Researcher: The surface our binder covers is a patch of strands, with neighbouring loops, on the endodeoxyribonuclease RusA from Roseobacteraceae. The binder is a 63-residue minibinder.

The target sequence is: MTTTHTASGAPAGQQAGDGFSPPATPGLHFAMSVTMPWPPAQLSPNFRTRRHSWVSRKRKEYRQACADAAWRTGARPGRDLRLAKIIFHPPDARNRDDDNLTAAFKAGRDGLAEAMGVDDATFNGVPHEVGAIVKGGAVVALLEEIPG

The starting design is: MPEITVKADGDKYTITYDGRTWTVTAEQAGKLKKIDTKKADLNPYIDKDGNLYVSAVLKEAAQ

Co-folded model of the target and the binder:
């Protein structure tokens, strides 16, 4: 018995027991992988200093480093790319709050948007995850081509 | 160490990597086959949801 696509695709308020929706089937994605440096400690929300111009300089430098990494990888304005995922590779096993990771990376995300020639708001809602430990840390952006 | 392999199964294709499998279209299988592995390494990543992301990284020139 074949259920119609519309019936199974209907977004009934699925819930445990009466709203079951099958999980999405994992797929293959081709991506451009942009490797960016780990955010400097001065960009952490927990970092406190009276040297505000120093932090501003670090933020600008980090934004530029991430833009440069994206550019070297091939991100350009006018390329039909979208940001599909951010992967944080921490430098060590310390516990880290996801909100703090995202906040510390914000200037780097701005640099990535600059290299891609897109408004940073287009990255809202892009999923992130924490990957394996890497010496010195890294942040990886997975960019997908938009179908033409 | 794990390798990406492509296997035809009727009108569909199966990708195997790191003990996992994905069913892909002929278009995706063809795109993967077109990557010249003499010039580029494949850089696979499996996300937390089991999706396989593949990028190609140009190999360093021989010494």
């Amino acid at each position: 018995m074949t259920t119609t696509h519309t019936a199974s695709g209907a977004p009934a308020g699925q819930q445990a027991g009466d709203g079951f929706s099958p999980p999405a089937t994992p797929g293959l994605h081709f991506a451009m992988s942009v490797t960016m440096p780990w955010p400097p400690a001065q960009l952490s929300p927990n970092f406190r200093t009276r040297r505000h111009s120093w932090v501003s300089r670090k933020r600008k430098e980090y934004r530029q480093a991430c833009a440069d990494a994206a550019w070297r990888t091939g991100a350009r304005p006018g390329r039909d790319l979208r940001l599909a995922k951010i992967i944080f590779h921490p430098p060590d096993a310390r516990n880290r709050d996801d909100d703090n990771l995202t906040a510390a990376f914000k200037a780097g995300r701005d640099g990535l948007a600059e290299a891609m020639g897109v408004d940073d708001a287009t990255f809202n809602g892009v999923p992130h995850e924490v990957g394996a430990i890497v010496k010195g840390g890294a942040v990886v952006a997975l960019l997908e081509e938009i179908p033409g | 160490m794990p390798e990406i392999t492509v296997k035809a199964d009727g009108d569909k294709y199966t990708i195997t990597y790191d003990g996992r499998t994905w069913t892909v279209t002929a278009e995706q299988a063809g795109k993967l086959k077109k990557i010249d592995t003499k010039k580029a390494d494949l850089n696979p990543y499996i996300d937390k949801d089991g999706n396989l992301y593949v990028s190609a990284v140009l190999k360093e020139a021989a010494q």

How do they meet?

Modeller: Every structure and binding outcome here comes from computation, not measurement. The binder's fifth strand pairs with the target, Leu52 and Val54 making backbone hydrogen bonds to target Gly27, His29 and Ala31. Its first helix covers target Leu28 and Phe30, and its fourth strand reaches target Lys85, Ile87 and Glu129.

Researcher: Each step makes replacements in the best design so far. We begin with Gln28Asp and Lys31Ser, in the helix. Both original residues touch target Phe30, and Gln28 also lies against target Leu28 and hydrogen-bonds to its backbone.

Modeller: The variant is predicted to bind far worse. Ser31 hydrogen-bonds to target Glu145, but Asp28 holds no lasting contact, and the binder shifts, taking its Trp22 off target Pro26 and Gly27. Shorter side chains probably leave the hydrophobic patch poorly covered.

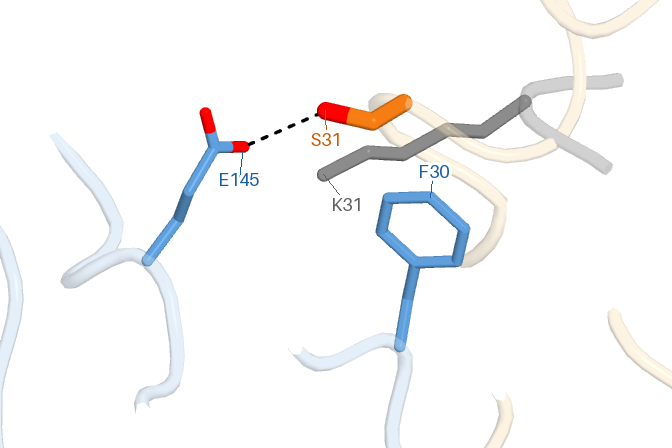
Lys31Ser beside target Phe30 and Glu145, with the old side chain gray, the new one orange and target residues blue. Dashes in these pictures mark polar contacts in a single prediction; a bond that most other predictions lack is treated as absent in the text.

Researcher: What about Tyr45Asp, in the fourth strand? The tyrosine rests against target Ile87 and Glu129, hydrogen-bonding to the latter.

Modeller: Predicted affinity is much lower, and no reliable placement emerges. Aspartate removes the ring and would put a negative charge near target Glu129, both plausible costs.

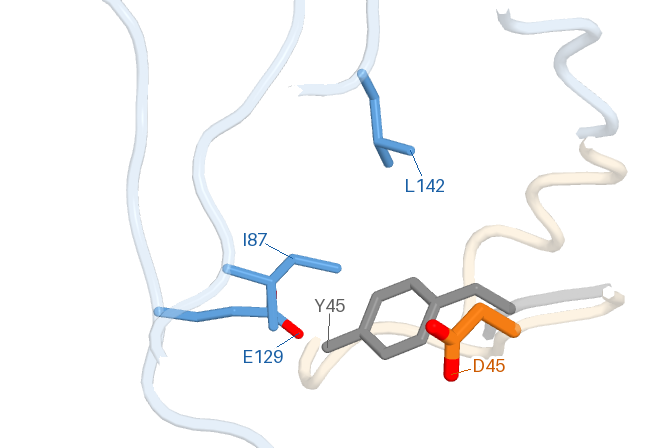
Tyr45Asp with target Ile87, Glu129 and Leu142.

Researcher: Next come Gln28Leu and Tyr53His. Gln28 has that backbone hydrogen bond, while Tyr53, in the pairing strand, touches target His29, Lys85 and Leu142.

Modeller: This pair is predicted to bind much worse, and its position is uncertain. Leucine cannot make the hydrogen bond and histidine offers a smaller ring, so either could be responsible.

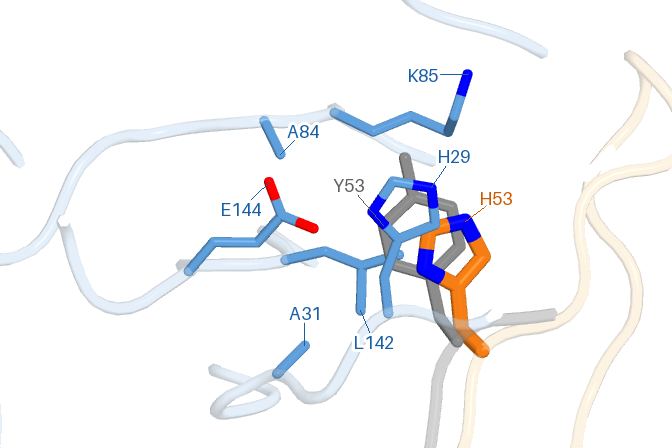
Tyr53His laid onto the earlier pose, near target His29, Lys85 and Leu142.

Researcher: And Lys31Ile with Val54Met? Lys31 meets target Phe30, and Val54 touches target Leu28 alongside its backbone pairing.

Modeller: Predicted affinity is about the same, so the starting design stays. Ile31 still meets Phe30, and Met54 keeps its contacts while also reaching Phe30. These hydrophobic substitutes seem tolerated together.

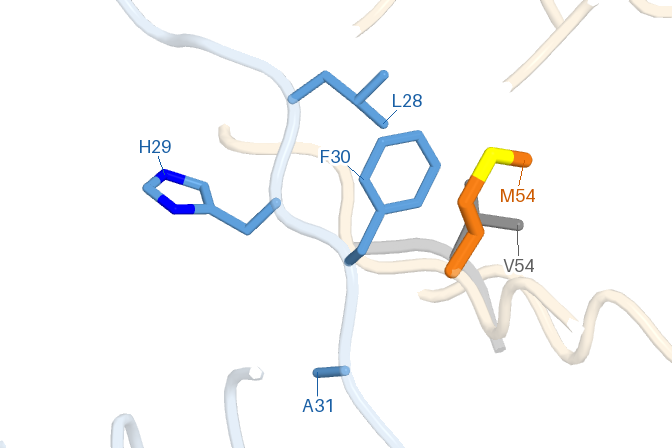
Val54Met with target Leu28, His29, Phe30 and Ala31.

Researcher: Take Tyr53Trp alone, changing the ring that lies against target His29, Lys85 and Leu142.

Modeller: It is predicted to bind better and becomes the best design so far. With a shift in pose, tryptophan keeps those neighbours and adds target Ala31, Ala84 and Glu144. Its broader ring probably covers more of the surface across these strands.

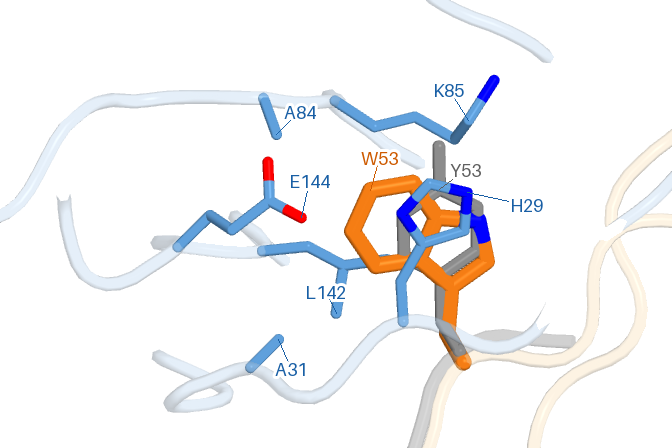
Tyr53Trp among target His29, Ala31, Ala84, Lys85, Leu142 and Glu144.

Researcher: With Trp53 carried forward, consider Lys48Arg and Asn51Thr. Lys48, in a loop, touches target Glu129 and bonds to it through its backbone. Asn51, in the pairing strand, touches target His29 and hydrogen-bonds to the backbone of target Gly27.

Modeller: Predicted affinity falls sharply. Arg48 keeps its contacts and adds a hydrogen bond to the backbone of target Val130. Thr51 touches Gly27 and His29 but lacks asparagine's hydrogen bond, and contacts with target Pro26 and Phe30 are lost elsewhere. The missing bond is a likely cause, though the replacements are not separated.

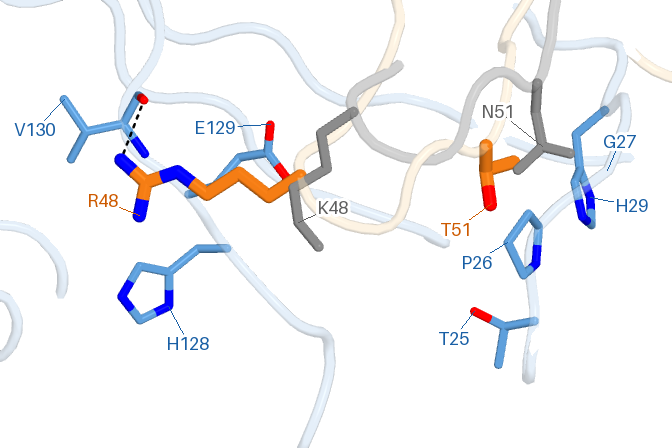
Asn51Thr and Lys48Arg with target Gly27, His29, Glu129 and Val130.

Researcher: What of Lys33Leu and Asp41Asn? Lys33, in the helix, only grazes target Thr3 and His5, and Asp41, in the fourth strand, has no regular partner.

Modeller: The prediction is essentially unchanged, and neither is kept. Neither new residue settles against the target, which suggests these positions contribute little directly.

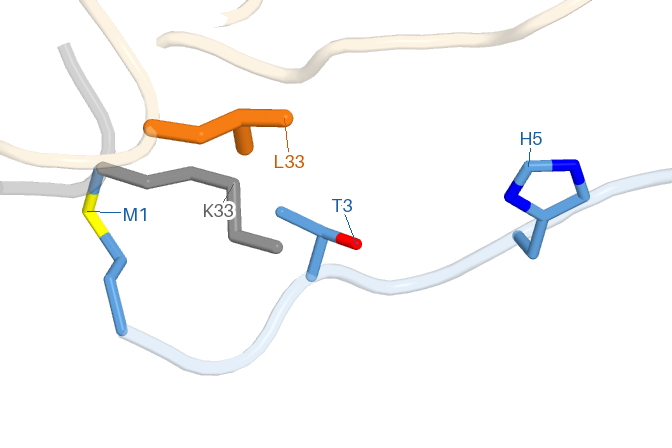
Lys33Leu near target Met1, Thr3 and His5.

Researcher: Now Lys31Arg. In the best design so far, Lys31 touches target Phe30 and also forms a salt bridge with target Glu145.

Modeller: It is predicted to bind about as well, so lysine stays. Arginine keeps the Phe30 contact without the salt bridge, hinting that the bridge is not decisive here.

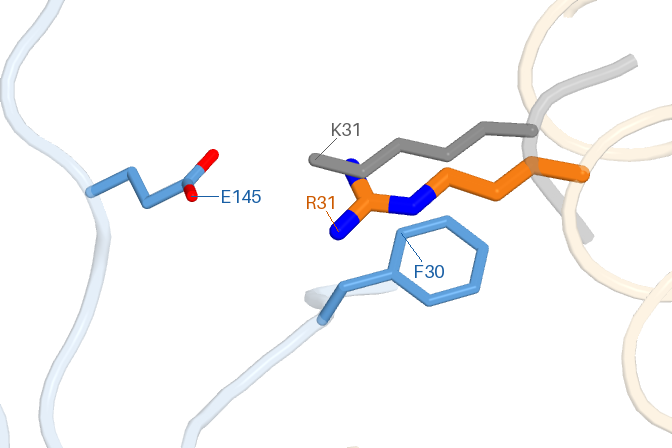
Lys31Arg beside target Phe30 and Glu145.

Researcher: How do Leu32Lys and Leu42Lys fare? Leu32, in the helix, meets target Phe30 and makes a backbone hydrogen bond to target His5. Leu42, in the fourth strand, has no lasting target contact.

Modeller: They are predicted to bind far worse, with no dependable pose. A charge beside Phe30 may be unfavorable, or losing the leucines may disturb the binder's own fold.

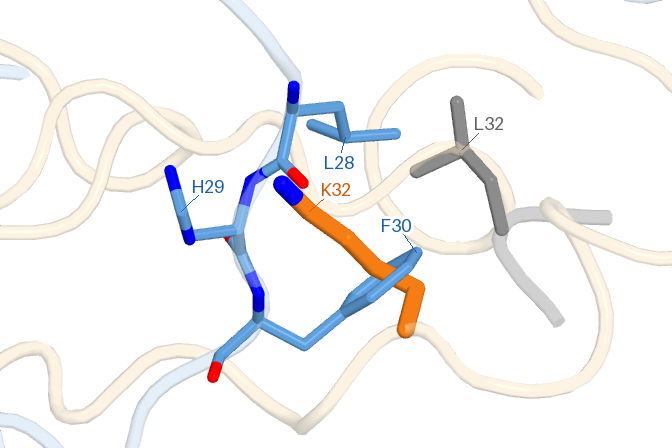
Leu32Lys laid onto the earlier pose, near target Leu28, His29 and Phe30.

Researcher: And Met1Pro, at the binder's tip, where methionine holds no contact with the target?

Modeller: Predicted affinity hardly changes, and methionine stays. Proline finds no partner either, consistent with a position outside the interface.

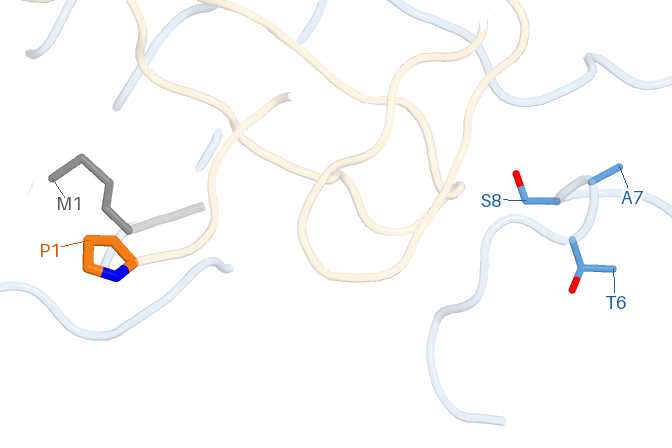
Met1Pro with target Thr6, Ala7 and Ser8.

Researcher: Then there are Asp47Trp and Lys48His. Asp47, in the fourth strand, forms a salt bridge with target Lys85 but sits near the like charge of target Glu129, which Lys48 holds.

Modeller: Predicted affinity is far lower, and the complex cannot be placed with confidence. Any relief from repulsion may be outweighed by the lost salt bridge, tryptophan's bulk or the altered loop.

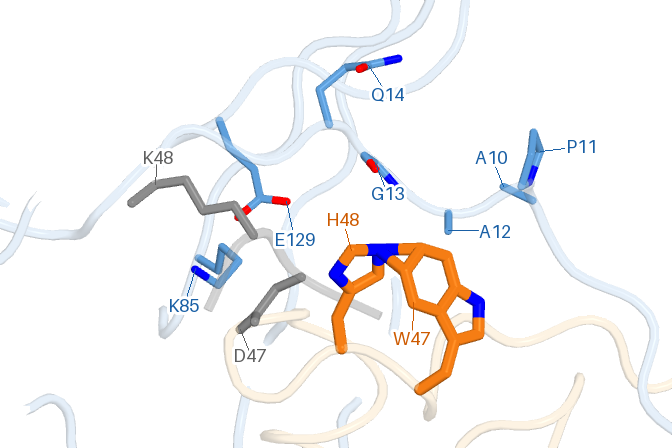
Asp47Trp and Lys48His laid onto the earlier pose, near target Lys85 and Glu129.

Researcher: What does Asn51Arg do alone? Asparagine touches target His29 and bonds to the backbone of target Gly27.

Modeller: It is predicted to bind much worse. Arginine still touches His29, but loses the hydrogen bond and brings positive charge near target Lys85. Threonine lacked the same bond, which strengthens the inference that it matters.

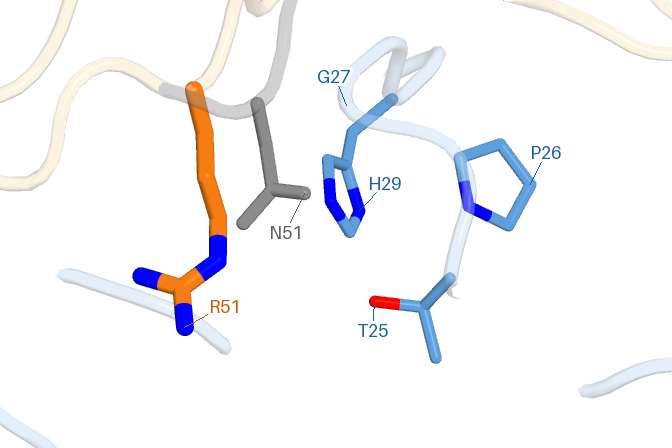
Asn51Arg with target Thr25, Pro26, Gly27 and His29.

Researcher: Consider Lys31Tyr with Tyr45Phe. Lys31 contacts target Phe30 and Glu145, and Tyr45 contacts target Ile87 and hydrogen-bonds to target Glu129.

Modeller: Predicted affinity drops a long way. Tyr31 meets Phe30 without the salt bridge, and Phe45 keeps its neighbours without the hydrogen bond. The binder shifts, and its Val24 and Gln28 lose interactions with target Leu28. Since Arg31 lost the bridge at little cost, the missing hydroxyl at 45 or the ring at 31 is more suspect.

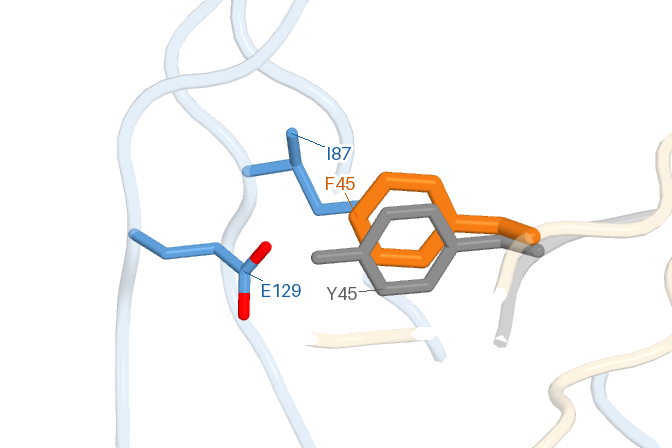
Tyr45Phe beside target Ile87 and Glu129.

Researcher: And Ile4Ala with Tyr45Thr? Ile4, in a loop, brushes target Thr4 and His5, while Tyr45 spans target Ile87 and Glu129.

Modeller: This variant is predicted to bind worse. Ala4 keeps no contact, and Thr45 only skims Ile87. Binder Asp49 gains a salt bridge with target Lys85, but Trp53 loses touch with that lysine. Threonine is probably too short to reach Glu129, and every substitute at 45 has lacked tyrosine's hydroxyl-bearing ring.

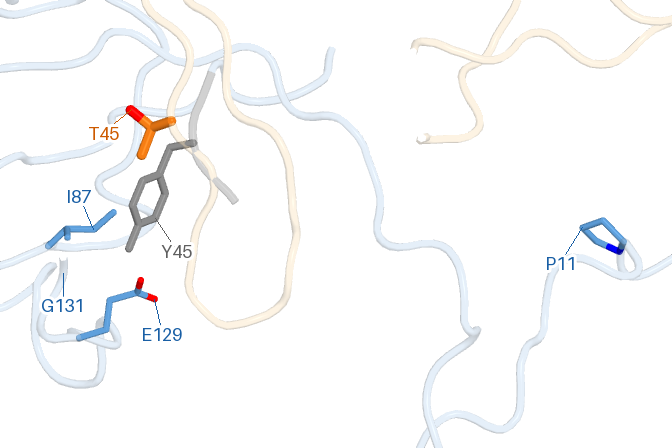
Tyr45Thr with target Ile87, Glu129 and Gly131.

Researcher: Next are Ile4Val and Leu52Phe. Ile4 has those light contacts, and Leu52 lies against target Leu28 while pairing with target Gly27 and His29.

Modeller: The pair is predicted to bind far worse, without a trustworthy pose. Phenylalanine may crowd the strand pairing, though valine's part cannot be excluded.

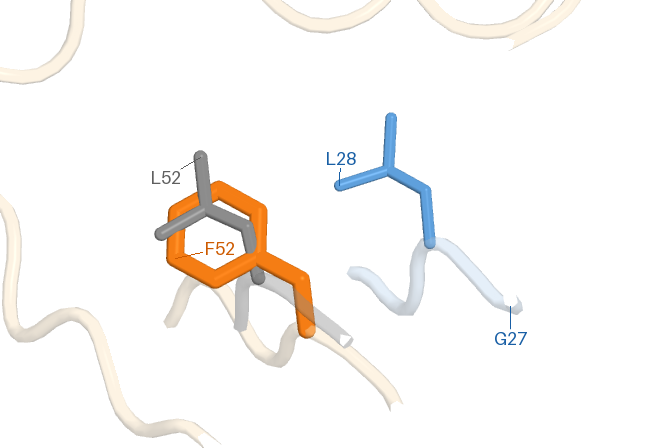
Leu52Phe beside target Gly27 and Leu28.

Researcher: What about Met1Ile and Ser55Ala? Met1 has no partner, and Ser55, in the pairing strand, touches target Ser33.

Modeller: Predicted affinity is lower. Ile1 stays unengaged, and Ala55 only brushes target Ala31, Ser33 and Leu142. Binder Ala56 gains backbone hydrogen bonds to target Ala31 and Ser33, so the contacts do not readily explain the decline.

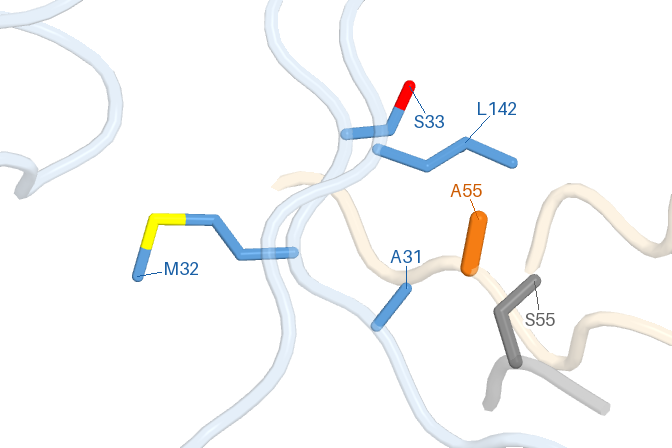
Ser55Ala with target Ala31, Ser33 and Leu142.

Researcher: Now Trp53Pro, replacing the ring that spreads from target His29 to Leu142 and Glu144.

Modeller: It is predicted to bind much worse, and no convincing arrangement appears. Proline removes the broad ring and suits a strand poorly, so it probably also distorts the pairing on either side.

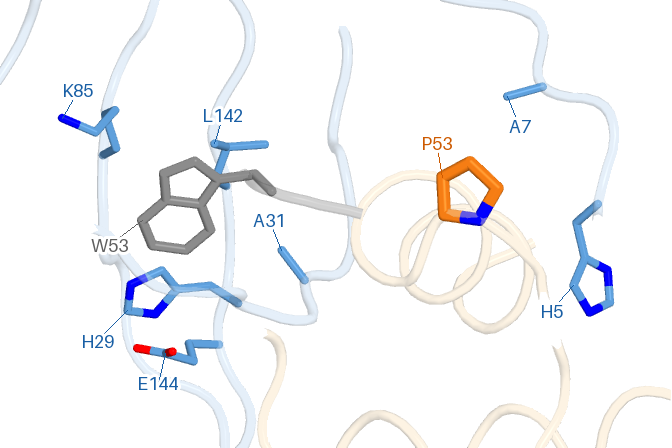
Trp53Pro laid onto the earlier pose, near target His29, Ala31, Lys85, Leu142 and Glu144.

Researcher: And Lys7Arg, in the first strand, where lysine has no regular target contact?

Modeller: Predicted affinity stays level, and lysine remains. Arginine preserves the charge and likewise finds no partner.

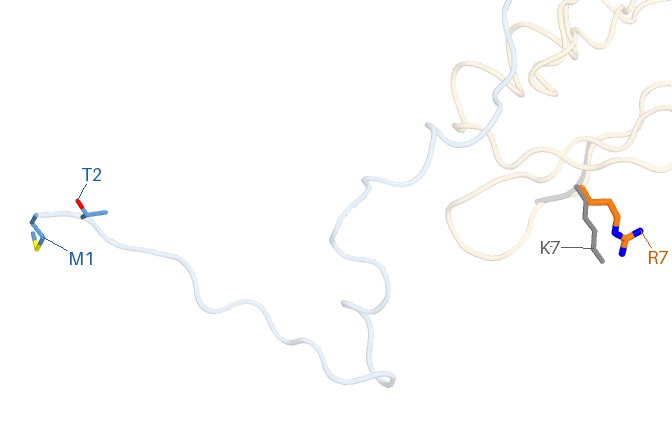
Lys7Arg with target Met1 and Thr2.

Researcher: What happens with Lys31Arg and Ala40Tyr together? Lys31 meets target Phe30 and Glu145, while Ala40, in the fourth strand, has no lasting target contact.

Modeller: This design is predicted to bind better, and both replacements are kept. The pose shifts, and Arg31 holds both Phe30 and the Glu145 salt bridge, while Tyr40 makes no sustained contact. Arginine alone left the prediction unchanged, so tyrosine seems to help, at least in this combination. The contacts do not show how.

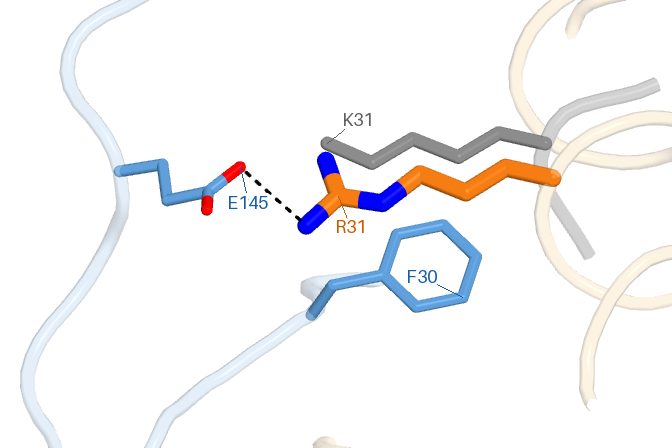
Lys31Arg beside target Phe30 and Glu145.

Researcher: Which design comes out best overall?

Modeller: That one, carrying Lys31Arg, Ala40Tyr and Tyr53Trp. Its predicted affinity is higher than the starting design's, and its interface is modelled with confidence.

Its sequence is: MPEITVKADGDKYTITYDGRTWTVTAEQAGRLKKIDTKKYDLNPYIDKDGNLWVSAVLKEAAQ

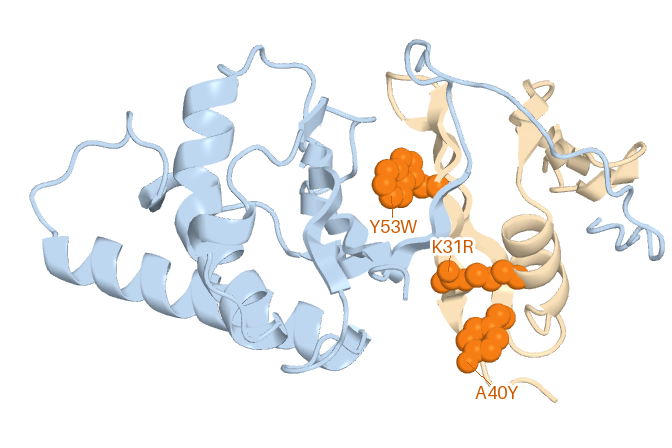
The whole final complex, with the target pale blue, the binder pale orange and side chains that differ from the start as orange spheres.

Researcher: What does this target want from a binder?

Modeller: The predictions favor a strand paired with target Gly27 through Ala31, with Asn51 supplying a side-chain hydrogen bond, leucine at 52, a broad tryptophan ring at 53 and a hydrophobic residue at 54. Binder Trp22 covers target Pro26 and Gly27, while Val24, Gln28 and Leu32 cover target Leu28 and Phe30, glutamine adding a hydrogen bond. Position 31 suits lysine or arginine, which can reach both target Phe30 and Glu145, and Arg31 does best alongside Tyr40. Across the sheet, the predictions favor Tyr45 against target Ile87 and Glu129, Asp47 opposite target Lys85, and Lys48 beside Glu129.

They argue against aspartate at 45, arginine at 51 and proline at 53. Less certainly, because those replacements came in pairs, they discourage losing the hydrogen bonds of Gln28 and Tyr45, adding charge at 32, or adding bulk at 47 and 52.